Researcher: The target is Immunity protein 50 of a polymorphic toxin system, from Actinomyces.

Target sequence: MTRPKIEDERAGPPPGGVDLSTVRGMEELDGVFPGKSLDRSRILDTTVELDYRSGAVVLRLSVLGVPETRPPWWEEHCNGLSMSLSYQGDVWIRAESDGTGDDLALRSSADGGVAMVLASRGSRIRVRASACVLRGFEPMLYGSSCYAY

Starting minibinder: MKAKLIMIDKEGKEYEPEAKILKIDGKNILKIKVNQLNISAPLDNMKEEDLEKILDFLSGYTGYPFELEIEEEEQ

Computed backbone of the complex, before any changes:
Amino acid sequence: MTRPKIEDERAGPPPGGVDLSTVRGMEELDGVFPGKSLDRSRILDTTVELDYRSGAVVLRLSVLGVPETRPPWWEEHCNGLSMSLSYQGDVWIRAESDGTGDDLALRSSADGGVAMVLASRGSRIRVRASACVLRGFEPMLYGSSCYAY
Amino acid sequence: MKAKLIMIDKEGKEYEPEAKILKIDGKNILKIKVNQLNISAPLDNMKEEDLEKILDFLSGYTGYPFELEIEEEEQ
């Protein structure tokens, strides 16, 4: 049985974690996110930024926690990770005024691309693209005042 | 320098989303925030086509036209 074009992003109950399986280039983080799942309680900050030169939309995440199995590049004094996810290729983005709750979802799109939704009180940003690629990451120490701006 | 960003809705009402110019490490950086979307653009190397890209992207994002004014400050 063939089902044409009916599997869009689902609006089911939130999962226990953010599914990272759609993100390409995550091999260096295999030990940091077991099961390619990010516990929502670990998310300290989210920022969405347009890279206007390329047209990509970048999701920046600050994530708390030391992995049980530390990668070789992990700095022993750090307690978290800063990471950037680039949504690129035929980027489509929309603002929606009636989002509810705070939530982040990363999904496959029915058309073979990827999608991201970030909802916060009263607003939602929806992004679709051909691919989502890990752009970069860096261990961090949360609780430092070095980012006072 | 000062920045003023204007969004015009379908009824013709004007809104002024957040747009400012910060000096960071001696460089002028245009910062724009519309709802949850952020843009940081170094002005030193900015071309007119870059501004057009930003405004076109914002229009696609919101569905409304945008205008951006950048004014030099007094000395």

Modeller: All structures and outcomes here are model predictions, untested by experiment.

Researcher: Does Q36H/Y61E in the binder impair binding?

Modeller: Yes, predicted binding is severely impaired. Binder loop residue Q36 originally hydrogen-bonds to target S123, while Y61, on helix 1, rests against target I93, R94, A95 and I125. The variant has no reliable placement. Glutamate probably suits that largely nonpolar patch poorly, though histidine may contribute.

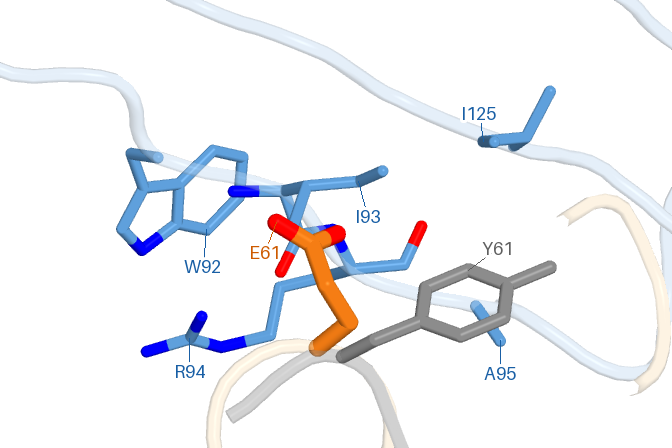
Y61E overlaid on the earlier pose, with the old side chain gray, the new orange, and target residues including I93, A95 and I125 blue. Dashes in these pictures mark polar contacts in a single prediction; the text counts only contacts that most of the models share.

Researcher: Would I regret ordering K53V/Y61I?

Modeller: Probably; modelled binding gets much worse. Binder helix residue K53 only grazes target Y52 and R53, so suspicion falls on replacing the binder's Y61. Isoleucine is hydrophobic but may not reproduce the ring's broad packing.

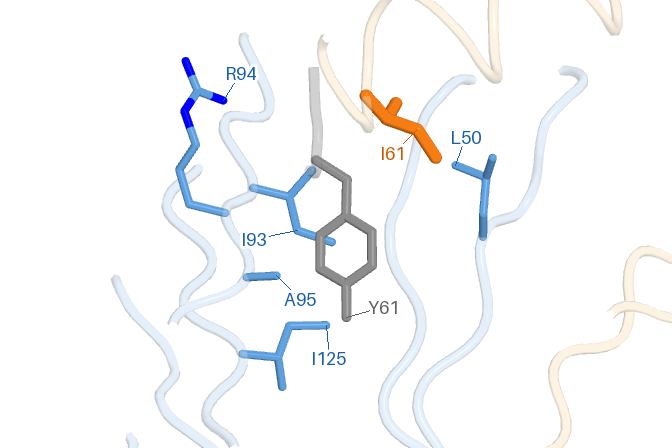
Y61I overlaid on the earlier pose, near target I93, R94, A95 and I125.

Researcher: Is N35L/I54V/Y61F expected to increase affinity?

Modeller: No; a large decrease is expected. In the starting binder, loop residue N35 brushes target A95 and helix residue I54 meets target Y52. Phenylalanine keeps the ring at binder position 61, so the missing hydroxyl or either accompanying mutation could be responsible.

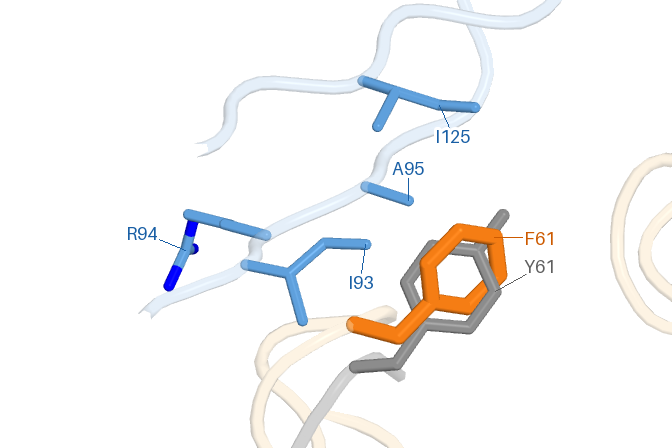
Y61F beside target I93, R94, A95 and I125.

Researcher: Does I39V/Y61D make the binder stick better?

Modeller: No, it makes predicted binding far worse. Binder I39, on strand 5, lies against target L50. Valine shortens that side chain while aspartate replaces the aromatic ring with a charge, plausibly weakening both hydrophobic contacts.

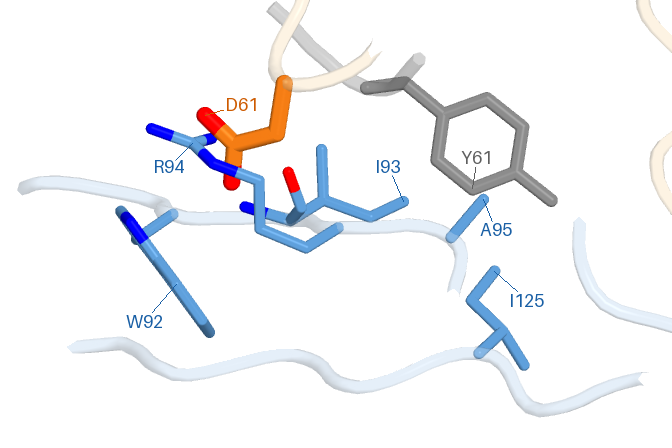
Y61D overlaid on the earlier pose, near target I93, R94, A95 and I125.

Researcher: What does I39K/I54V do to binding?

Modeller: It sharply weakens computed binding, leaving no dependable pose even with binder Y61 intact. Lysine brings charge to the position facing target L50, and valine offers target Y52 less surface. Either could hurt. The starting sequence remains the working design.

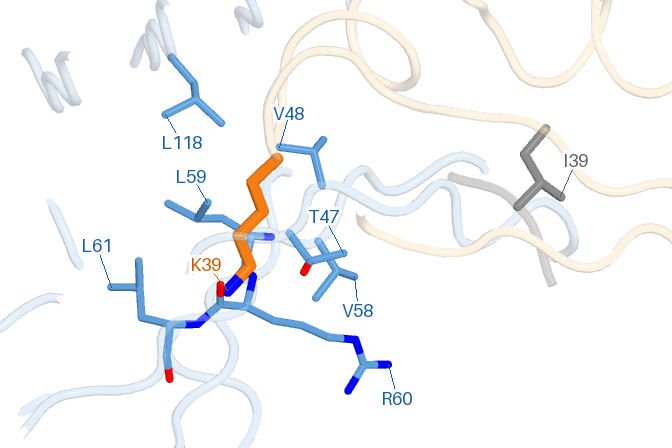
I39K overlaid on the earlier pose, with target residues including V48, L59 and L118.

Researcher: Does M7Q/N38R/S40N impair binding?

Modeller: No, it improves predicted binding and becomes the working design. On binder strand 5, R38 keeps the backbone hydrogen bonds to target V48 and L50 and adds packing against T47. Where binder S40 made only glancing contact, N40 hydrogen-bonds to target E49 and pairs its backbone with target L50 and Y52. Binder position 7, on strand 1, makes no lasting contact either way.

The pose also shifts: binder N35 reaches target R121, and binder Q36 trades its bond to target S123 for backbone pairing with V48. The longer strand pairing may explain the gain, though no mutation is isolated.

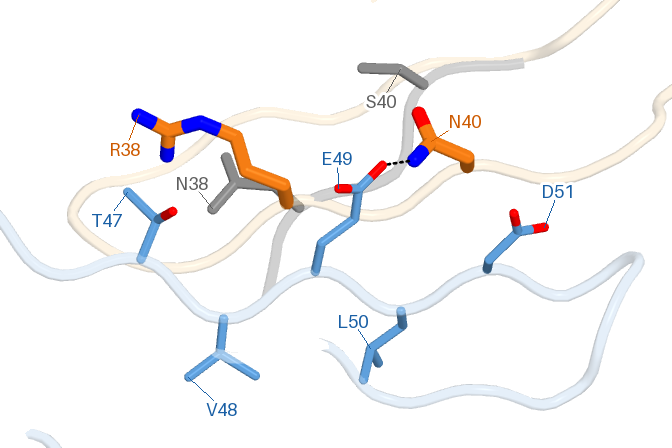
N38R and S40N alongside target T47, V48, E49, L50 and D51.

Researcher: Is I39F/F57L something I'd regret ordering?

Modeller: Probably; predicted binding falls steeply. Binder I39 now contacts target L50 and Y52, while binder F57, on helix 1, covers target L50, I93, R94 and A95. Enlarging one and shrinking the other may spoil the fit despite preserving hydrophobicity, but there is no trustworthy new pose to inspect.

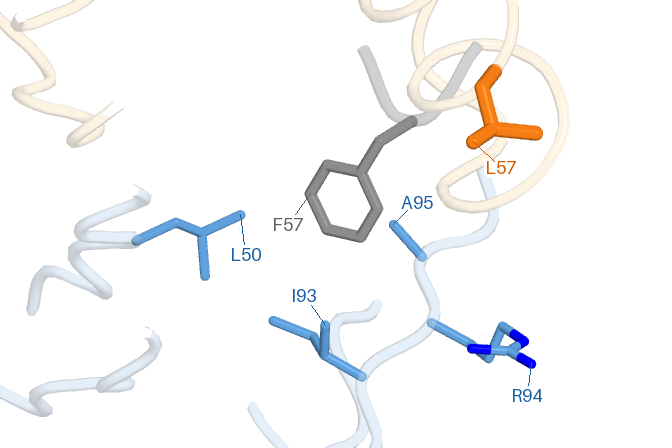
F57L overlaid on the earlier pose, near target L50, I93, R94 and A95.

Researcher: Should Q36T/R38L increase affinity?

Modeller: No; a decrease is expected. Binder Q36 pairs with the backbone of target V48 and contacts L118 and S120, whereas threonine only skims that area. Binder N35 also loses target R121. Binder L38 retains arginine's contacts, suggesting the loop is the problem, although losing positive charge near target E49 could matter too.

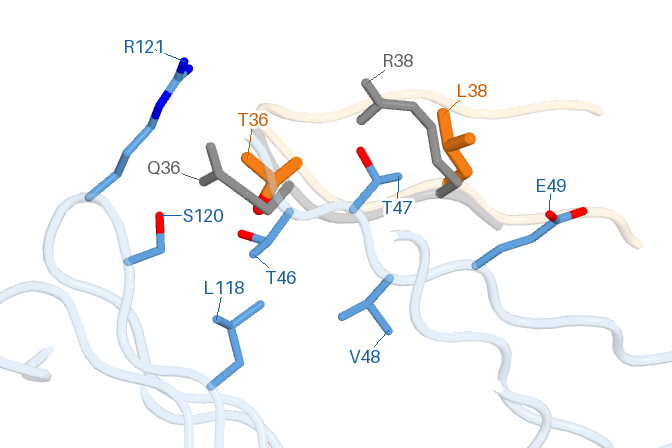
Q36T and R38L with target residues including V48, E49, L118 and S120.

Researcher: Does K27E/D50Q help the binder stick?

Modeller: Yes, modelled binding improves, and both mutations carry forward. On binder strand 4, K27 has no stable target partner, but E27 forms a salt bridge with target R53. Binder helix position 50 lacks a steady contact before and after, so the new charge pair is the likelier cause.

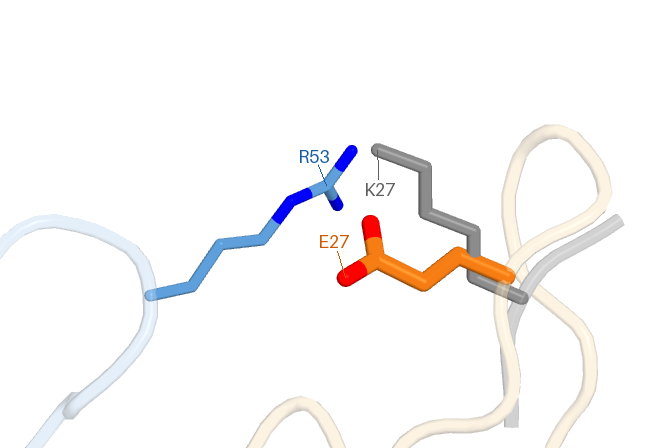
K27E beside target R53.

Researcher: What does K47S/G60D do to binding?

Modeller: It strengthens predicted binding, and both join the working design. On the binder helix, D60 keeps glycine's backbone hydrogen bond to target S97 and adds packing against A95. Having a side chain there may help. Binder loop position 47 has no persistent contact in either form, though an indirect effect is possible.

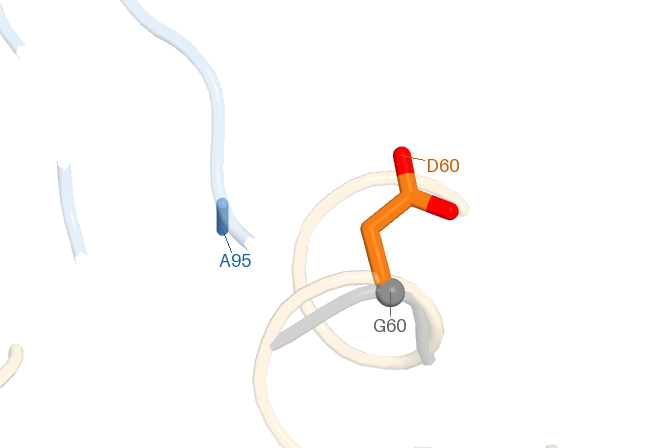
G60D beside target A95.

Researcher: Does D60Q/Y61R impair binding?

Modeller: Yes, computed binding is greatly impaired, with no credible pose. In the working design, binder D60 touches target A95, and binder Y61 sits against target A95, S123 and I125. Flexible, charged arginine probably substitutes poorly for the ring, though glutamine may share the blame.

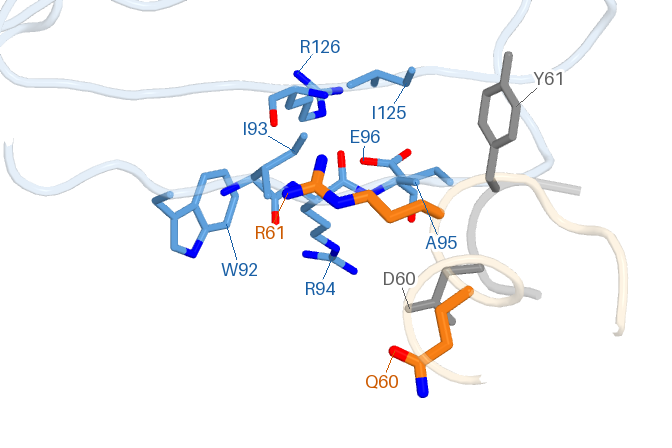
D60Q and Y61R overlaid on the earlier pose, near target R94, A95, E96 and I125.

Researcher: Would I regret ordering F57A/Y61T?

Modeller: Probably; predicted binding gets far worse. These binder rings together span the target surface from L50 across A95 to I125. Small replacements presumably leave much of it uncovered, and the variant cannot be placed reliably.

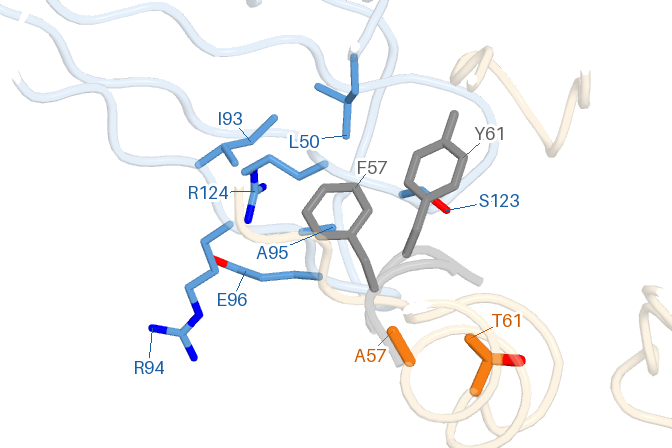
F57A and Y61T overlaid on the earlier pose, near target L50, I93, A95 and S123.

Researcher: Is N35Y/I39F/D60R expected to raise affinity?

Modeller: No; a large drop is expected. Bulkier residues replace the binder's contacts with target R121, L50/Y52 and A95, respectively. Without a convincing pose the cause is unclear, but I39F also appears in an earlier steep loss, suggesting limited room there.

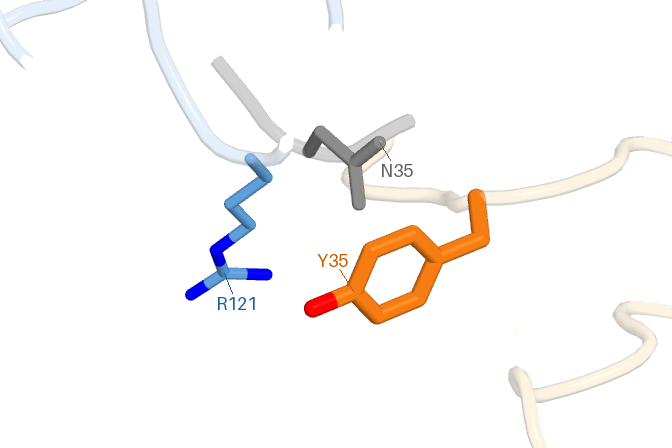
N35Y overlaid on the earlier pose, beside target R121.

Researcher: Does M46G/F57N make the binder stick better?

Modeller: No, modelled binding is much worse. Binder M46 only brushes target Y52, so swapping the binder's F57 ring for a polar amide beside target L50 and I93 seems the greater cost. Glycine might also loosen the binder loop.

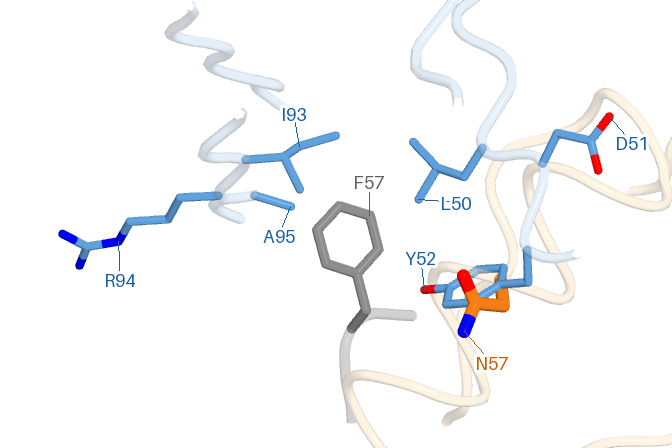
F57N overlaid on the earlier pose, near target L50, Y52, I93 and A95.

Researcher: What does E27D/N35E do to binding?

Modeller: Nothing notable; predicted binding holds steady, and neither is kept. The shorter binder D27 loses the salt bridge to target R53, while binder E35 turns a hydrogen bond with target R121 into a salt bridge. The effects may cancel.

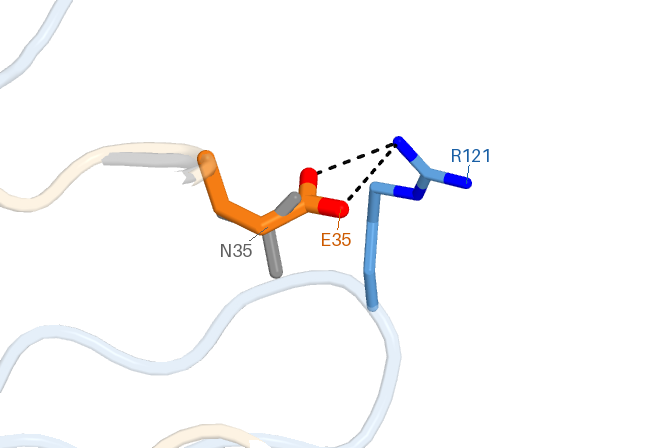
N35E beside target R121.

Researcher: Does Q36K/D60A impair binding?

Modeller: No; computed binding stays about level, and the working design is unchanged. Binder K36 keeps the backbone pairing with target V48 and exchanges a hydrogen bond to target T46 for a salt bridge with D45. Binder A60 preserves the contacts with target A95 and S97, hinting that aspartate's charge is dispensable.

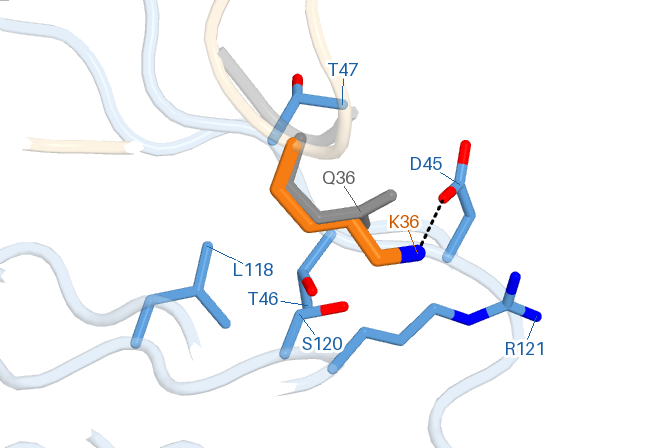
Q36K with target residues including D45, T46, L118 and S120.

Researcher: Is L37V/Y61E an order I'd regret?

Modeller: Probably; predicted binding worsens greatly. Binder strand residue L37 lies against target L50, and binder Y61 against target A95 and I125, but neither replacement holds a contact. The pose shifts, and the links from binder E27 and N35 to the target arginines disappear. Lost hydrophobic anchoring is a plausible cause.

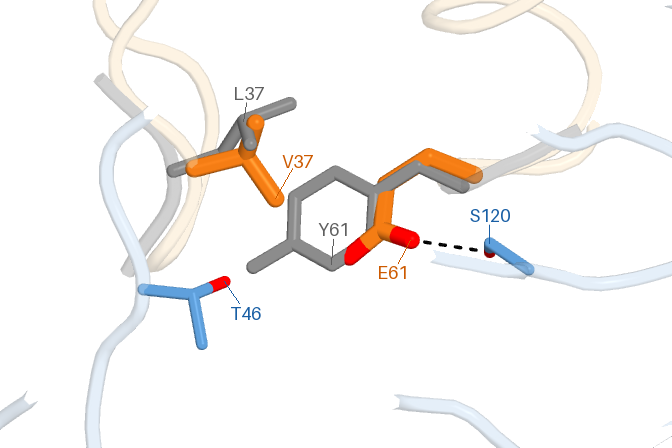
L37V and Y61E near target T46 and S120, with the old binder overlaid on the new pose.

Researcher: Which design is best overall?

Modeller: The one carrying M7Q/K27E/N38R/S40N/K47S/D50Q/G60D, predicted to bind far better than the start, with a confidently modelled interface.

Final sequence: MKAKLIQIDKEGKEYEPEAKILKIDGENILKIKVNQLRINAPLDNMSEEQLEKILDFLSDYTGYPFELEIEEEEQ

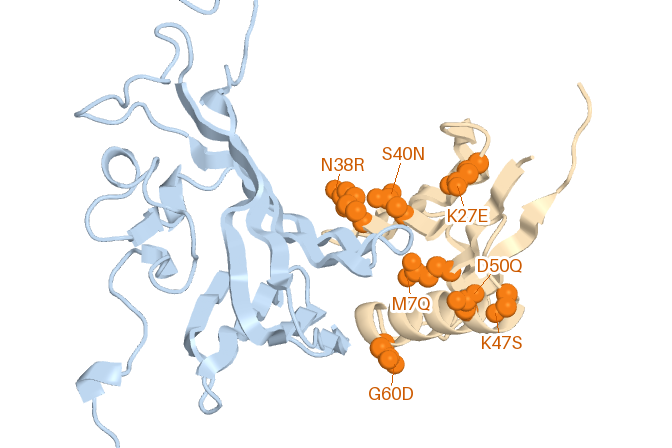
The final complex, with the target pale blue, the binder pale orange and side chains differing from the start as orange spheres.

Researcher: What does this target want from a binder?

Modeller: The predictions favor backbone pairing from binder positions 36, 38 and 40 to target V48, L50 and Y52, with binder R38 and N40 beside target E49. They also favor a hydrophobic face: aliphatic binder L37, I39 and I54 around target L50 and Y52, and aromatic binder F57 and Y61 over target I93, A95 and I125.

At the edges, they favor glutamate at binder 27 for target R53, asparagine or glutamate at binder 35 for target R121, glutamine or lysine at binder 36, and a small side chain at binder 60 against target A95.

They argue against shrinking, enlarging or charging the hydrophobic face. Every variant altering binder I39, F57 or Y61 has far worse predicted binding, although each carries several mutations, so individual contributions remain inferred.